# Editing a helical minibinder against a ribosomal-protein-alanine N-acetyltransferase

The starting design is a 77-residue minibinder that lays its first two helices against a ribosomal-protein-alanine N-acetyltransferase from Chloroflexota.

Target sequence: MTNTNLLFICRELKKSDIEQVSIIEEDAFPELFPQTQFEKELQRSQSTILVSKLNELNSKSSKLMPSSKNLYYKQGKTGWKKGDDFLTGFLTYWELFDEIHIMAIGVRREYTKLKIASLLLTECINKIIKKSFNKITLEVRKSNIPAIGLYTNFGFEIVGERKKFYPDNHENALIMSLSPILSEEYKYKIKEIQKTIESKSNSLFLD

Starting binder: MSNLAKALLEALRMGVEYARGDDKESGAKEFQRYLRKVLLLAEILASPAEKEEVERRAEEAEQEARKHPITRAVLDR

Co-folded model of the target and the binder:
Amino acid sequence: MTNTNLLFICRELKKSDIEQVSIIEEDAFPELFPQTQFEKELQRSQSTILVSKLNELNSKSSKLMPSSKNLYYKQGKTGWKKGDDFLTGFLTYWELFDEIHIMAIGVRREYTKLKIASLLLTECINKIIKKSFNKITLEVRKSNIPAIGLYTNFGFEIVGERKKFYPDNHENALIMSLSPILSEEYKYKIKEIQKTIESKSNSLFLD
Amino acid sequence: MSNLAKALLEALRMGVEYARGDDKESGAKEFQRYLRKVLLLAEILASPAEKEEVERRAEEAEQEARKHPITRAVLDR
């Protein structure tokens, strides 16, 4: 009911999603080696993997499917098969007793300007609020200005830096933290962010 | 040992499982990724006593992993 107006929705990863999510990871993080073993990650009790997908309950979402003339579709690069959900992104997080650590957020290249990362992060925050978690941490490449901007807009603050954290190019990591998320002030903030995501979804097909 | 330290050490065990199950470069790189992550999380989240315990256990895991030449080469990069 409340989700019928959204073009994209989130759910937890299923085993049938793993091919698509692995391709999304390869697309979002081409330098990552080895890729995440999502089947093993799914089995870990501390790990939750959220996916974003086209909402089949919204009649307009089918217009966002890749066409047969799309290069990714012709080259089989989506991992999507007819009859399956079409995934647009993922978010992996760990529960570390009373704190949350975000492991990764990846979005398909063609969907990067549709607030998919914001949707995934909002869903993560709402789920962990319901479980009474009050703090989230993450690390991000110092050069990843778009991701730093996203996290800053959600209220994350830089709390540290680790030199040469990323082994591929020895890039520094910024450590970012968000707390307290259980405060009424933050709950209001996340509701306002959610309204913005919903407004963007509704406006995509307006002229 | 606190519940946070227990959670961090369980995450380290996931990395150890990769190294033990596959001595190839892929498994060694996955161990290195988990080792770096766990040490980072201990630094930023743990009390001094929790951090010391996690670092001690990580050193033990690293020394055991370094008995394999491929893993040693990866960790030294």

Helix 1 runs past the target's Phe97, Leu96, Trp94 and Arg44. Helix 2 reaches from the target loop holding Phe33 and Pro34 to the strands carrying His101, Glu139 and Arg162. All structures and binding outcomes here are computed, with no affinity measurements behind them.

Each mutant is built on the running best and compared with it. Residues belong to the binder unless labelled as the target's.

## Helix 2 and the target's strands

The first mutant is Glu30Leu/Leu40Val/Glu43Arg. Glu30 rests on target Pro34, Leu40 packs against target Glu139, Arg162, Phe165 and Ile175, and Glu43 grazes target Arg162. With these edits, predicted binding is greatly diminished. No reliable pose emerges, so the loss cannot be pinned on any one edit.

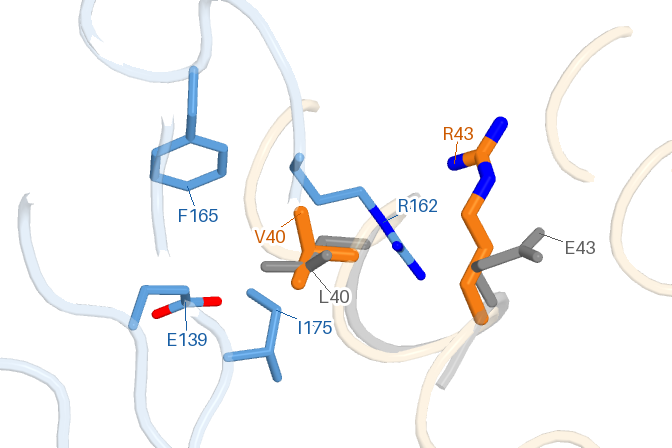
Leu40Val and Glu43Arg near target Glu139, Arg162, Phe165 and Ile175, with old side chains gray, new ones orange and target residues blue. Here and below, any dashes link polar atoms that lie close in one sampled model; the description keeps to bonds found in a majority of the models.

Lys37Arg replaces a lysine that hydrogen-bonds to target His101, touches target Met103 and forms a salt bridge with target Glu139. This edit is predicted to impair binding. Arginine keeps the salt bridge and methionine contact but loses the histidine, suggesting that its broad guanidinium fits less well than a compact amine.

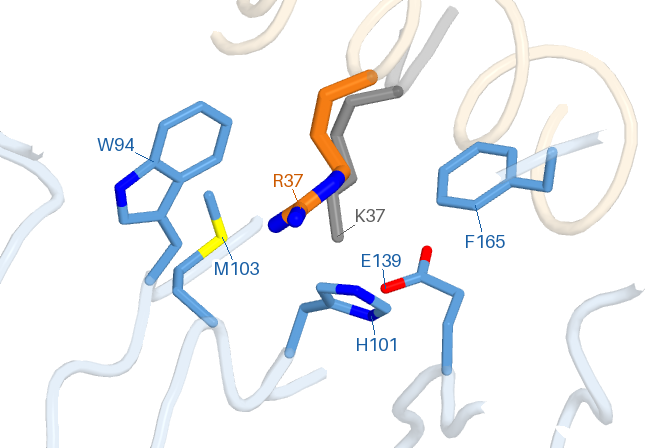
Lys37Arg with target His101, Met103 and Glu139.

## Around target Trp94 and the Phe33 loop

Ala11Ile enlarges a residue that sits against target Trp94. The model suggests that it leaves affinity higher than before. Isoleucine meets the same tryptophan, probably covering more of the ring than a methyl group can. This mutant becomes the running best.

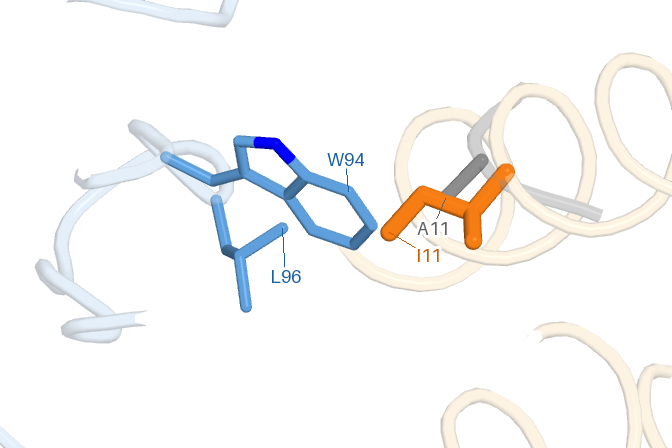
Ala11Ile beside target Trp94 and Leu96.

Lys29Glu reverses the charge of a side chain lying on target Phe33 and Pro34. In its presence, modelled binding drops sharply. Glutamate still touches both, while Arg33 loses a hydrogen bond to the backbone of target Phe33. Lysine may suit an aromatic neighbor better, but the contacts hardly explain so large a loss.

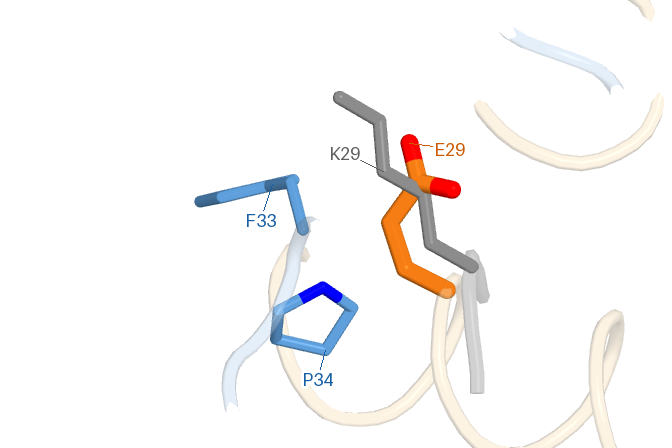
Lys29Glu beside target Phe33 and Pro34.

Met14Gln puts an amide where methionine packs against target Arg44 and Trp94. It has essentially no effect on predicted binding. Glutamine keeps the arginine contact and trades the tryptophan for a hydrogen bond to target Gln46, while Arg33 loses its bonds to the target backbone. The changes may cancel, and Met14 stays.

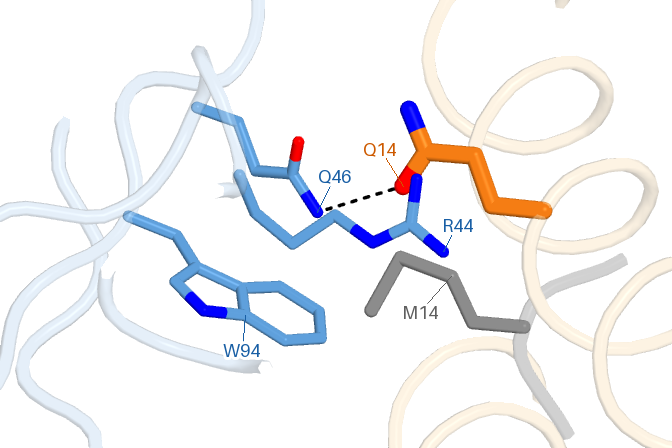
Met14Gln among target Arg44, Gln46 and Trp94.

## From target Phe165 to the Phe97 loop

Leu40Val, now alone, shortens the leucine nestled among target Glu139, Arg162, Phe165 and Ile175. The model puts affinity far lower than before. Valine no longer reaches the glutamate or isoleucine, so it probably underfills the site. It also favors helices less than leucine does.

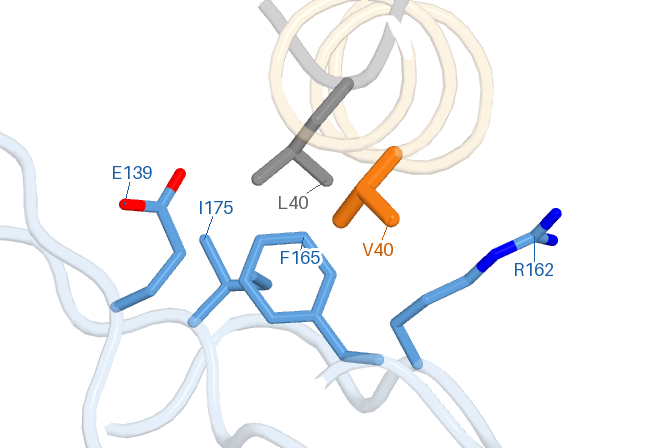
Leu40Val among target Glu139, Arg162, Phe165 and Ile175.

Ala7Ser adds a hydroxyl to a residue that only brushes target Leu96 and Phe97. Predicted binding appears unaffected. Serine is just as peripheral, which likely explains the indifference, and Ala7 stays.

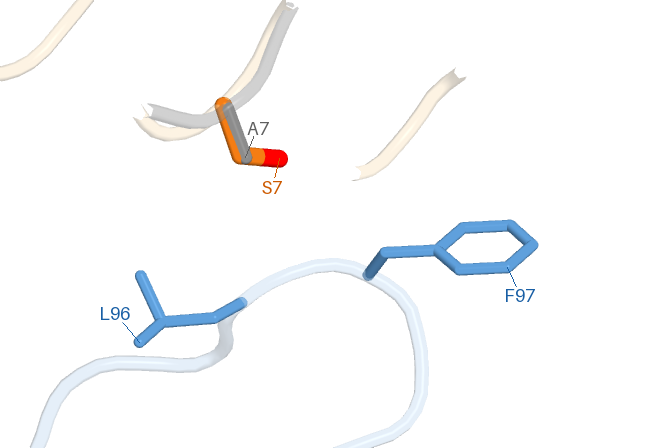
Ala7Ser near target Leu96 and Phe97.

Next is Asn3Gln/Leu4Lys/Glu43Asp. Asn3 lies on target Phe97, Leu4 now only skims target Leu96 and Phe97, and Glu43 has little contact with target Arg162. Together, the edits are predicted to improve binding. Gln3 keeps the phenylalanine contact, Lys4 forms salt bridges with target Asp98 and Glu99, and Asp43 forms one with target Arg162. Charge pairing is a plausible reason, though this mutant cannot apportion credit. All three edits carry forward.

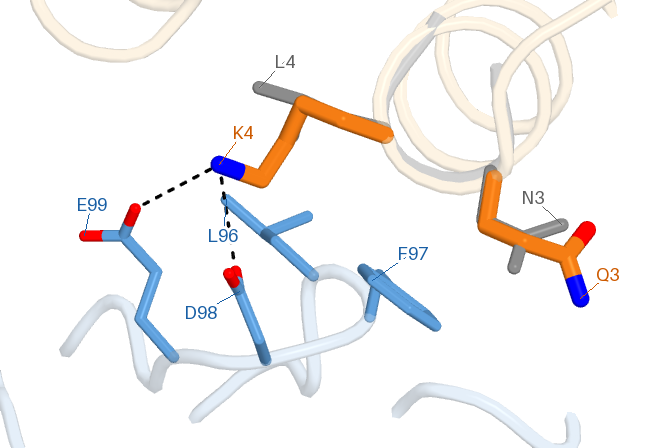
Leu4Lys and Asn3Gln beside target Leu96, Phe97, Asp98 and Glu99.

## The two ends of the interface

Gln32Tyr changes a helix 2 residue with no steady target contact. The model suggests that affinity rises. The tyrosine settles against target Phe33 and Pro34, and Ser26 gains hydrogen bonds to target Gln37. Aromatic rings pack well on phenylalanine and proline, so the edit probably extends the interface. Tyr32 joins the running best.

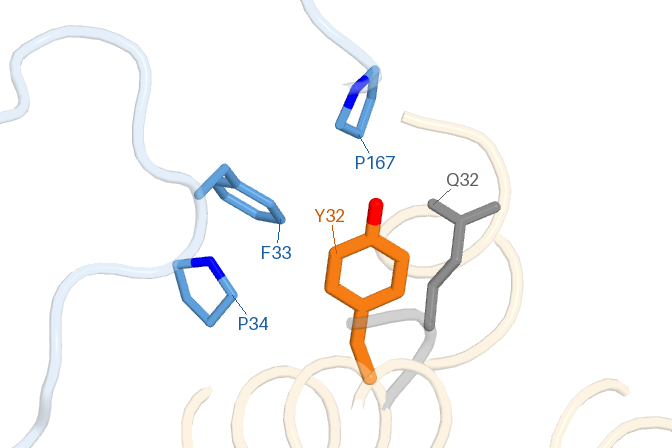
Gln32Tyr with target Phe33, Pro34 and Pro167.

Lys4Leu restores the original residue where lysine pairs with target Asp98 and Glu99. In its presence, predicted binding is much weaker. Leucine loses both salt bridges and makes only glancing contact with target Leu96 and Phe97. This isolates Lys4 as valuable, most likely because it complements the acidic pair.

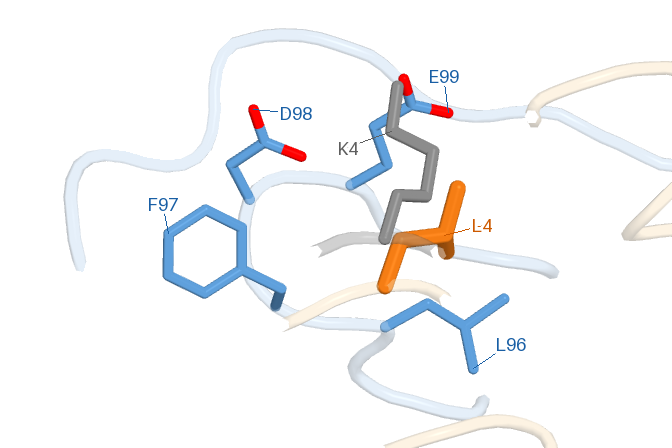
Lys4Leu near target Leu96, Phe97, Asp98 and Glu99.

Lys4Arg/Tyr18Arg/Leu41Asn changes that same lysine, a tyrosine that packs on and hydrogen-bonds to target Arg44, and a leucine seated against target Trp94, Leu96 and His101. The combination severely impairs predicted binding, and the model finds no trustworthy pose. Arg18 could repel the target's arginine and Asn41 could sacrifice hydrophobic packing, but neither is tested alone. Nor can Arg4 be judged.

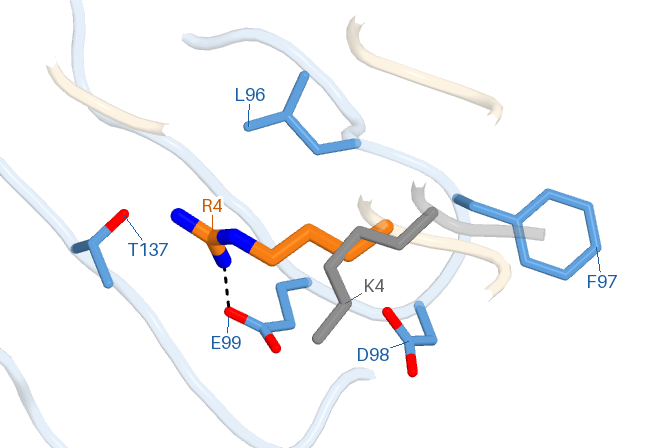
Lys4Arg near target Phe97, Asp98 and Glu99.

## The polar patch around target Arg44

Glu30Tyr replaces a glutamate that now hydrogen-bonds to target Gln37 and forms a salt bridge with target Arg44, though it also lies near target Glu41. Modelled affinity ends up lower than before. Tyrosine packs on target Pro34 and Gln37 and bonds to the backbone of target Gln35. However, the salt bridge goes, as do hydrogen bonds from Tyr18 and Ser26, so the ring seems to disturb a polar network.

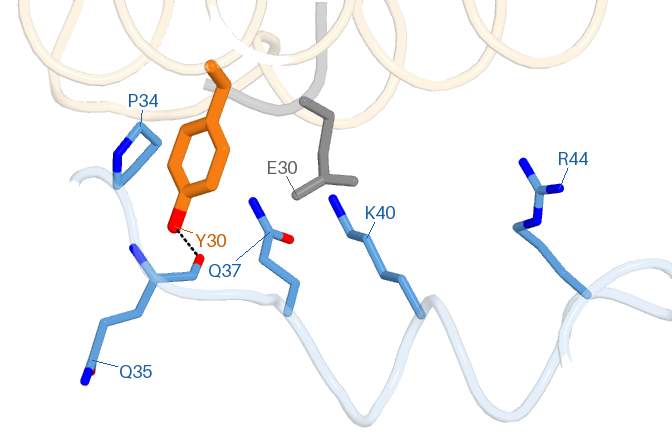
Glu30Tyr among target Pro34, Gln35, Gln37 and Arg44.

Met14Gln returns on the current background, where the methionine touches target Gln46. In its presence, predicted binding appears enhanced. Glutamine again packs on target Arg44 and hydrogen-bonds to target Gln46, and Glu17 gains a salt bridge with that arginine, although Arg13 also comes close to it. The edit may pay off now because methionine no longer has a tryptophan contact to surrender. Gln14 is carried forward.

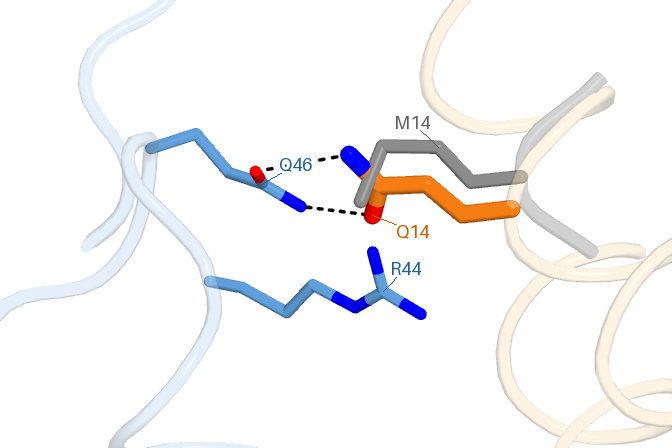
Met14Gln beside target Arg44 and Gln46.

Gln14Arg puts a positive charge in place of that glutamine, between target Arg44 and Gln46. It is predicted to weaken binding. The new side chain hydrogen-bonds to target Ser45 and Gln46 but leaves the target's arginine, and the Glu17 salt bridge disappears. A neutral residue is probably easier to accommodate beside a cation.

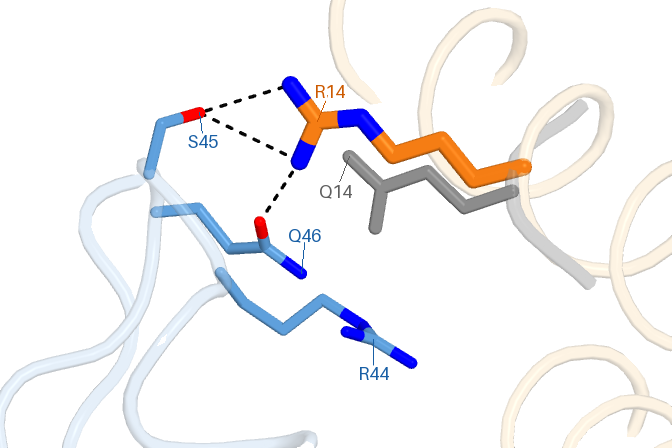
Gln14Arg with target Arg44, Ser45 and Gln46.

## The surface around target Leu96

Leu41Glu introduces an acid where leucine packs against target Trp94, Leu96 and His101. The model suggests a steep fall in affinity. Glutamate keeps the leucine contact and hydrogen-bonds to target His101 and Thr137, but loses the tryptophan and approaches negatively charged target Glu99. The new bonds probably cannot repay the cost of burying a polar group.

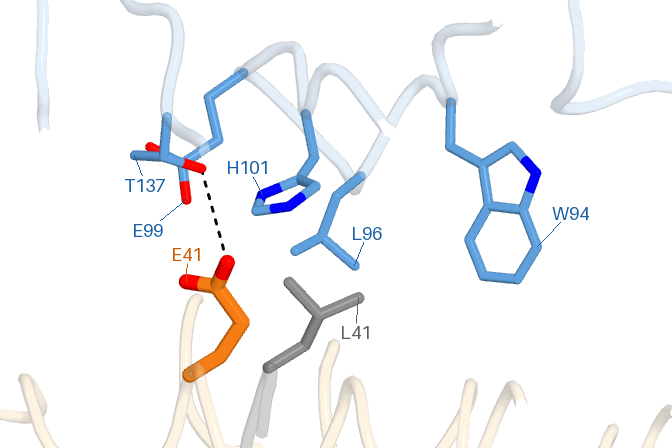
Leu41Glu among target Trp94, Leu96, Glu99, His101 and Thr137.

Leu45Ile changes the branching of a residue resting on target Glu99. Predicted binding appears about the same. Isoleucine keeps that contact and adds target Leu96, while Lys37 loses its hydrogen bond to target His101. The position seems to accept either shape, and Leu45 stays.

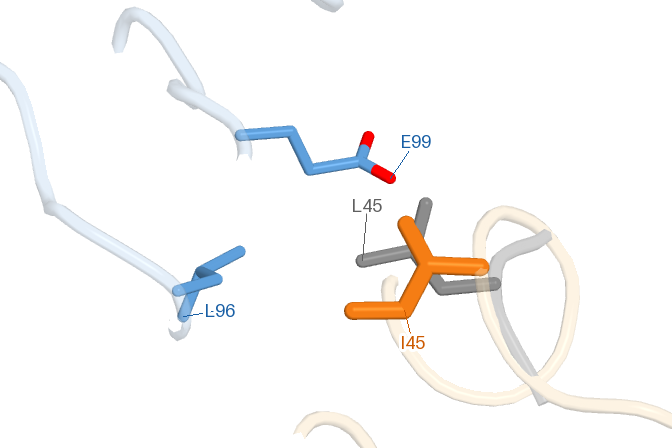
Leu45Ile beside target Leu96 and Glu99.

Ser26Glu/Tyr32Gln/Leu41Gln alters three parts of helix 2. Ser26 hydrogen-bonds to target Gln37 and Lys40, Tyr32 covers target Phe33 and Pro34, and Leu41 sits on target Trp94, Leu96 and His101. These edits are predicted to impair binding heavily. Glu26 and Gln32 scarcely reach their former partners, while Gln41 bonds to target His101 and Thr137 but loses target Trp94. The blame cannot be divided, though the result fits a preference for a nonpolar residue at position 41.

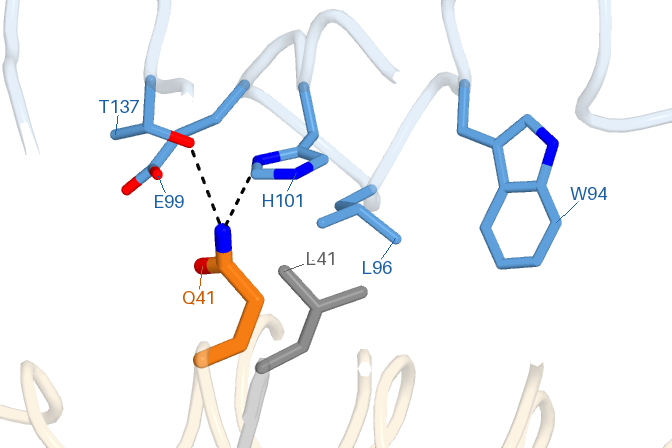
Leu41Gln among target Trp94, Leu96, His101 and Thr137.

Ile11Met changes a branched side chain that packs against target Gln46 and Trp94. The model leaves affinity lower than before. Methionine keeps the tryptophan and exchanges the glutamine for target Leu96, while Gln14 and Glu17 lose touch with target Arg44. Isoleucine's compact bulk may position helix 1 better than a long, flexible chain.

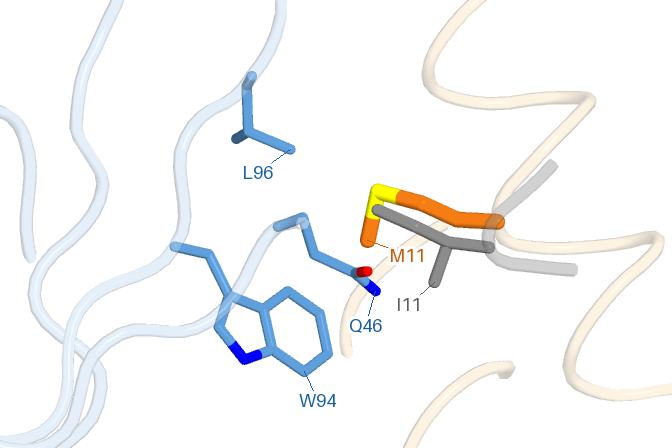
Ile11Met with target Gln46, Trp94 and Leu96.

## What this target wants from a binder

The best design overall carries Asn3Gln/Leu4Lys/Ala11Ile/Met14Gln/Gln32Tyr/Glu43Asp. It is predicted to bind far better than the starting design, with a confidently modelled interface.

Final binder: MSQKAKALLEILRQGVEYARGDDKESGAKEFYRYLRKVLLLADILASPAEKEEVERRAEEAEQEARKHPITRAVLDR

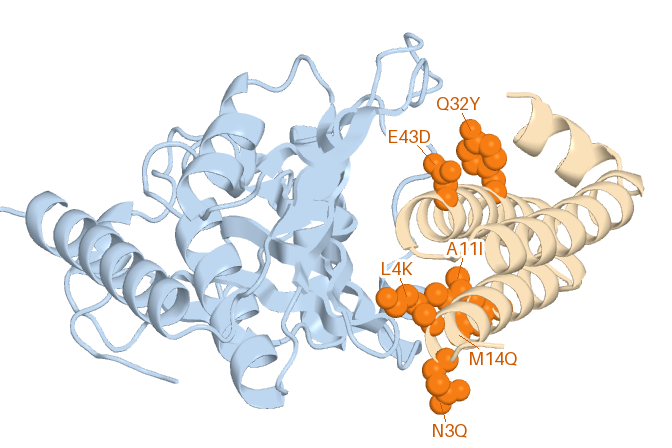
The final complex, with the target pale blue, the binder pale orange and side chains that differ from the start as orange spheres.

The predictions favor well-fitted hydrophobic side chains in the middle: Ile11 and Leu41 against target Trp94, and Leu40 between target Glu139 and Phe165. On the target's Phe33 and Pro34, they favor an aromatic ring at position 32 alongside Lys29.

Around that packing, they favor Lys4 facing target Asp98 and Glu99, and Lys37 reaching target His101 and Glu139. The polar patch suits Glu30 near target Gln37 and, in the final context, neutral Gln14 by target Arg44 and Gln46. Asp43 pairs with target Arg162, but neither it nor Gln3 is tested alone. Positions 7 and 45 tolerate the conservative swaps tried.

The predictions argue against shrinking Leu40, making position 41 polar, putting an acid at 29, or returning to leucine at 4. Arginine at 14 or 37, methionine at 11 and tyrosine at 30 also lower modelled binding. Several of these substitutions make new contacts, so weigh any added hydrogen bond against the packing and charge pairing it displaces.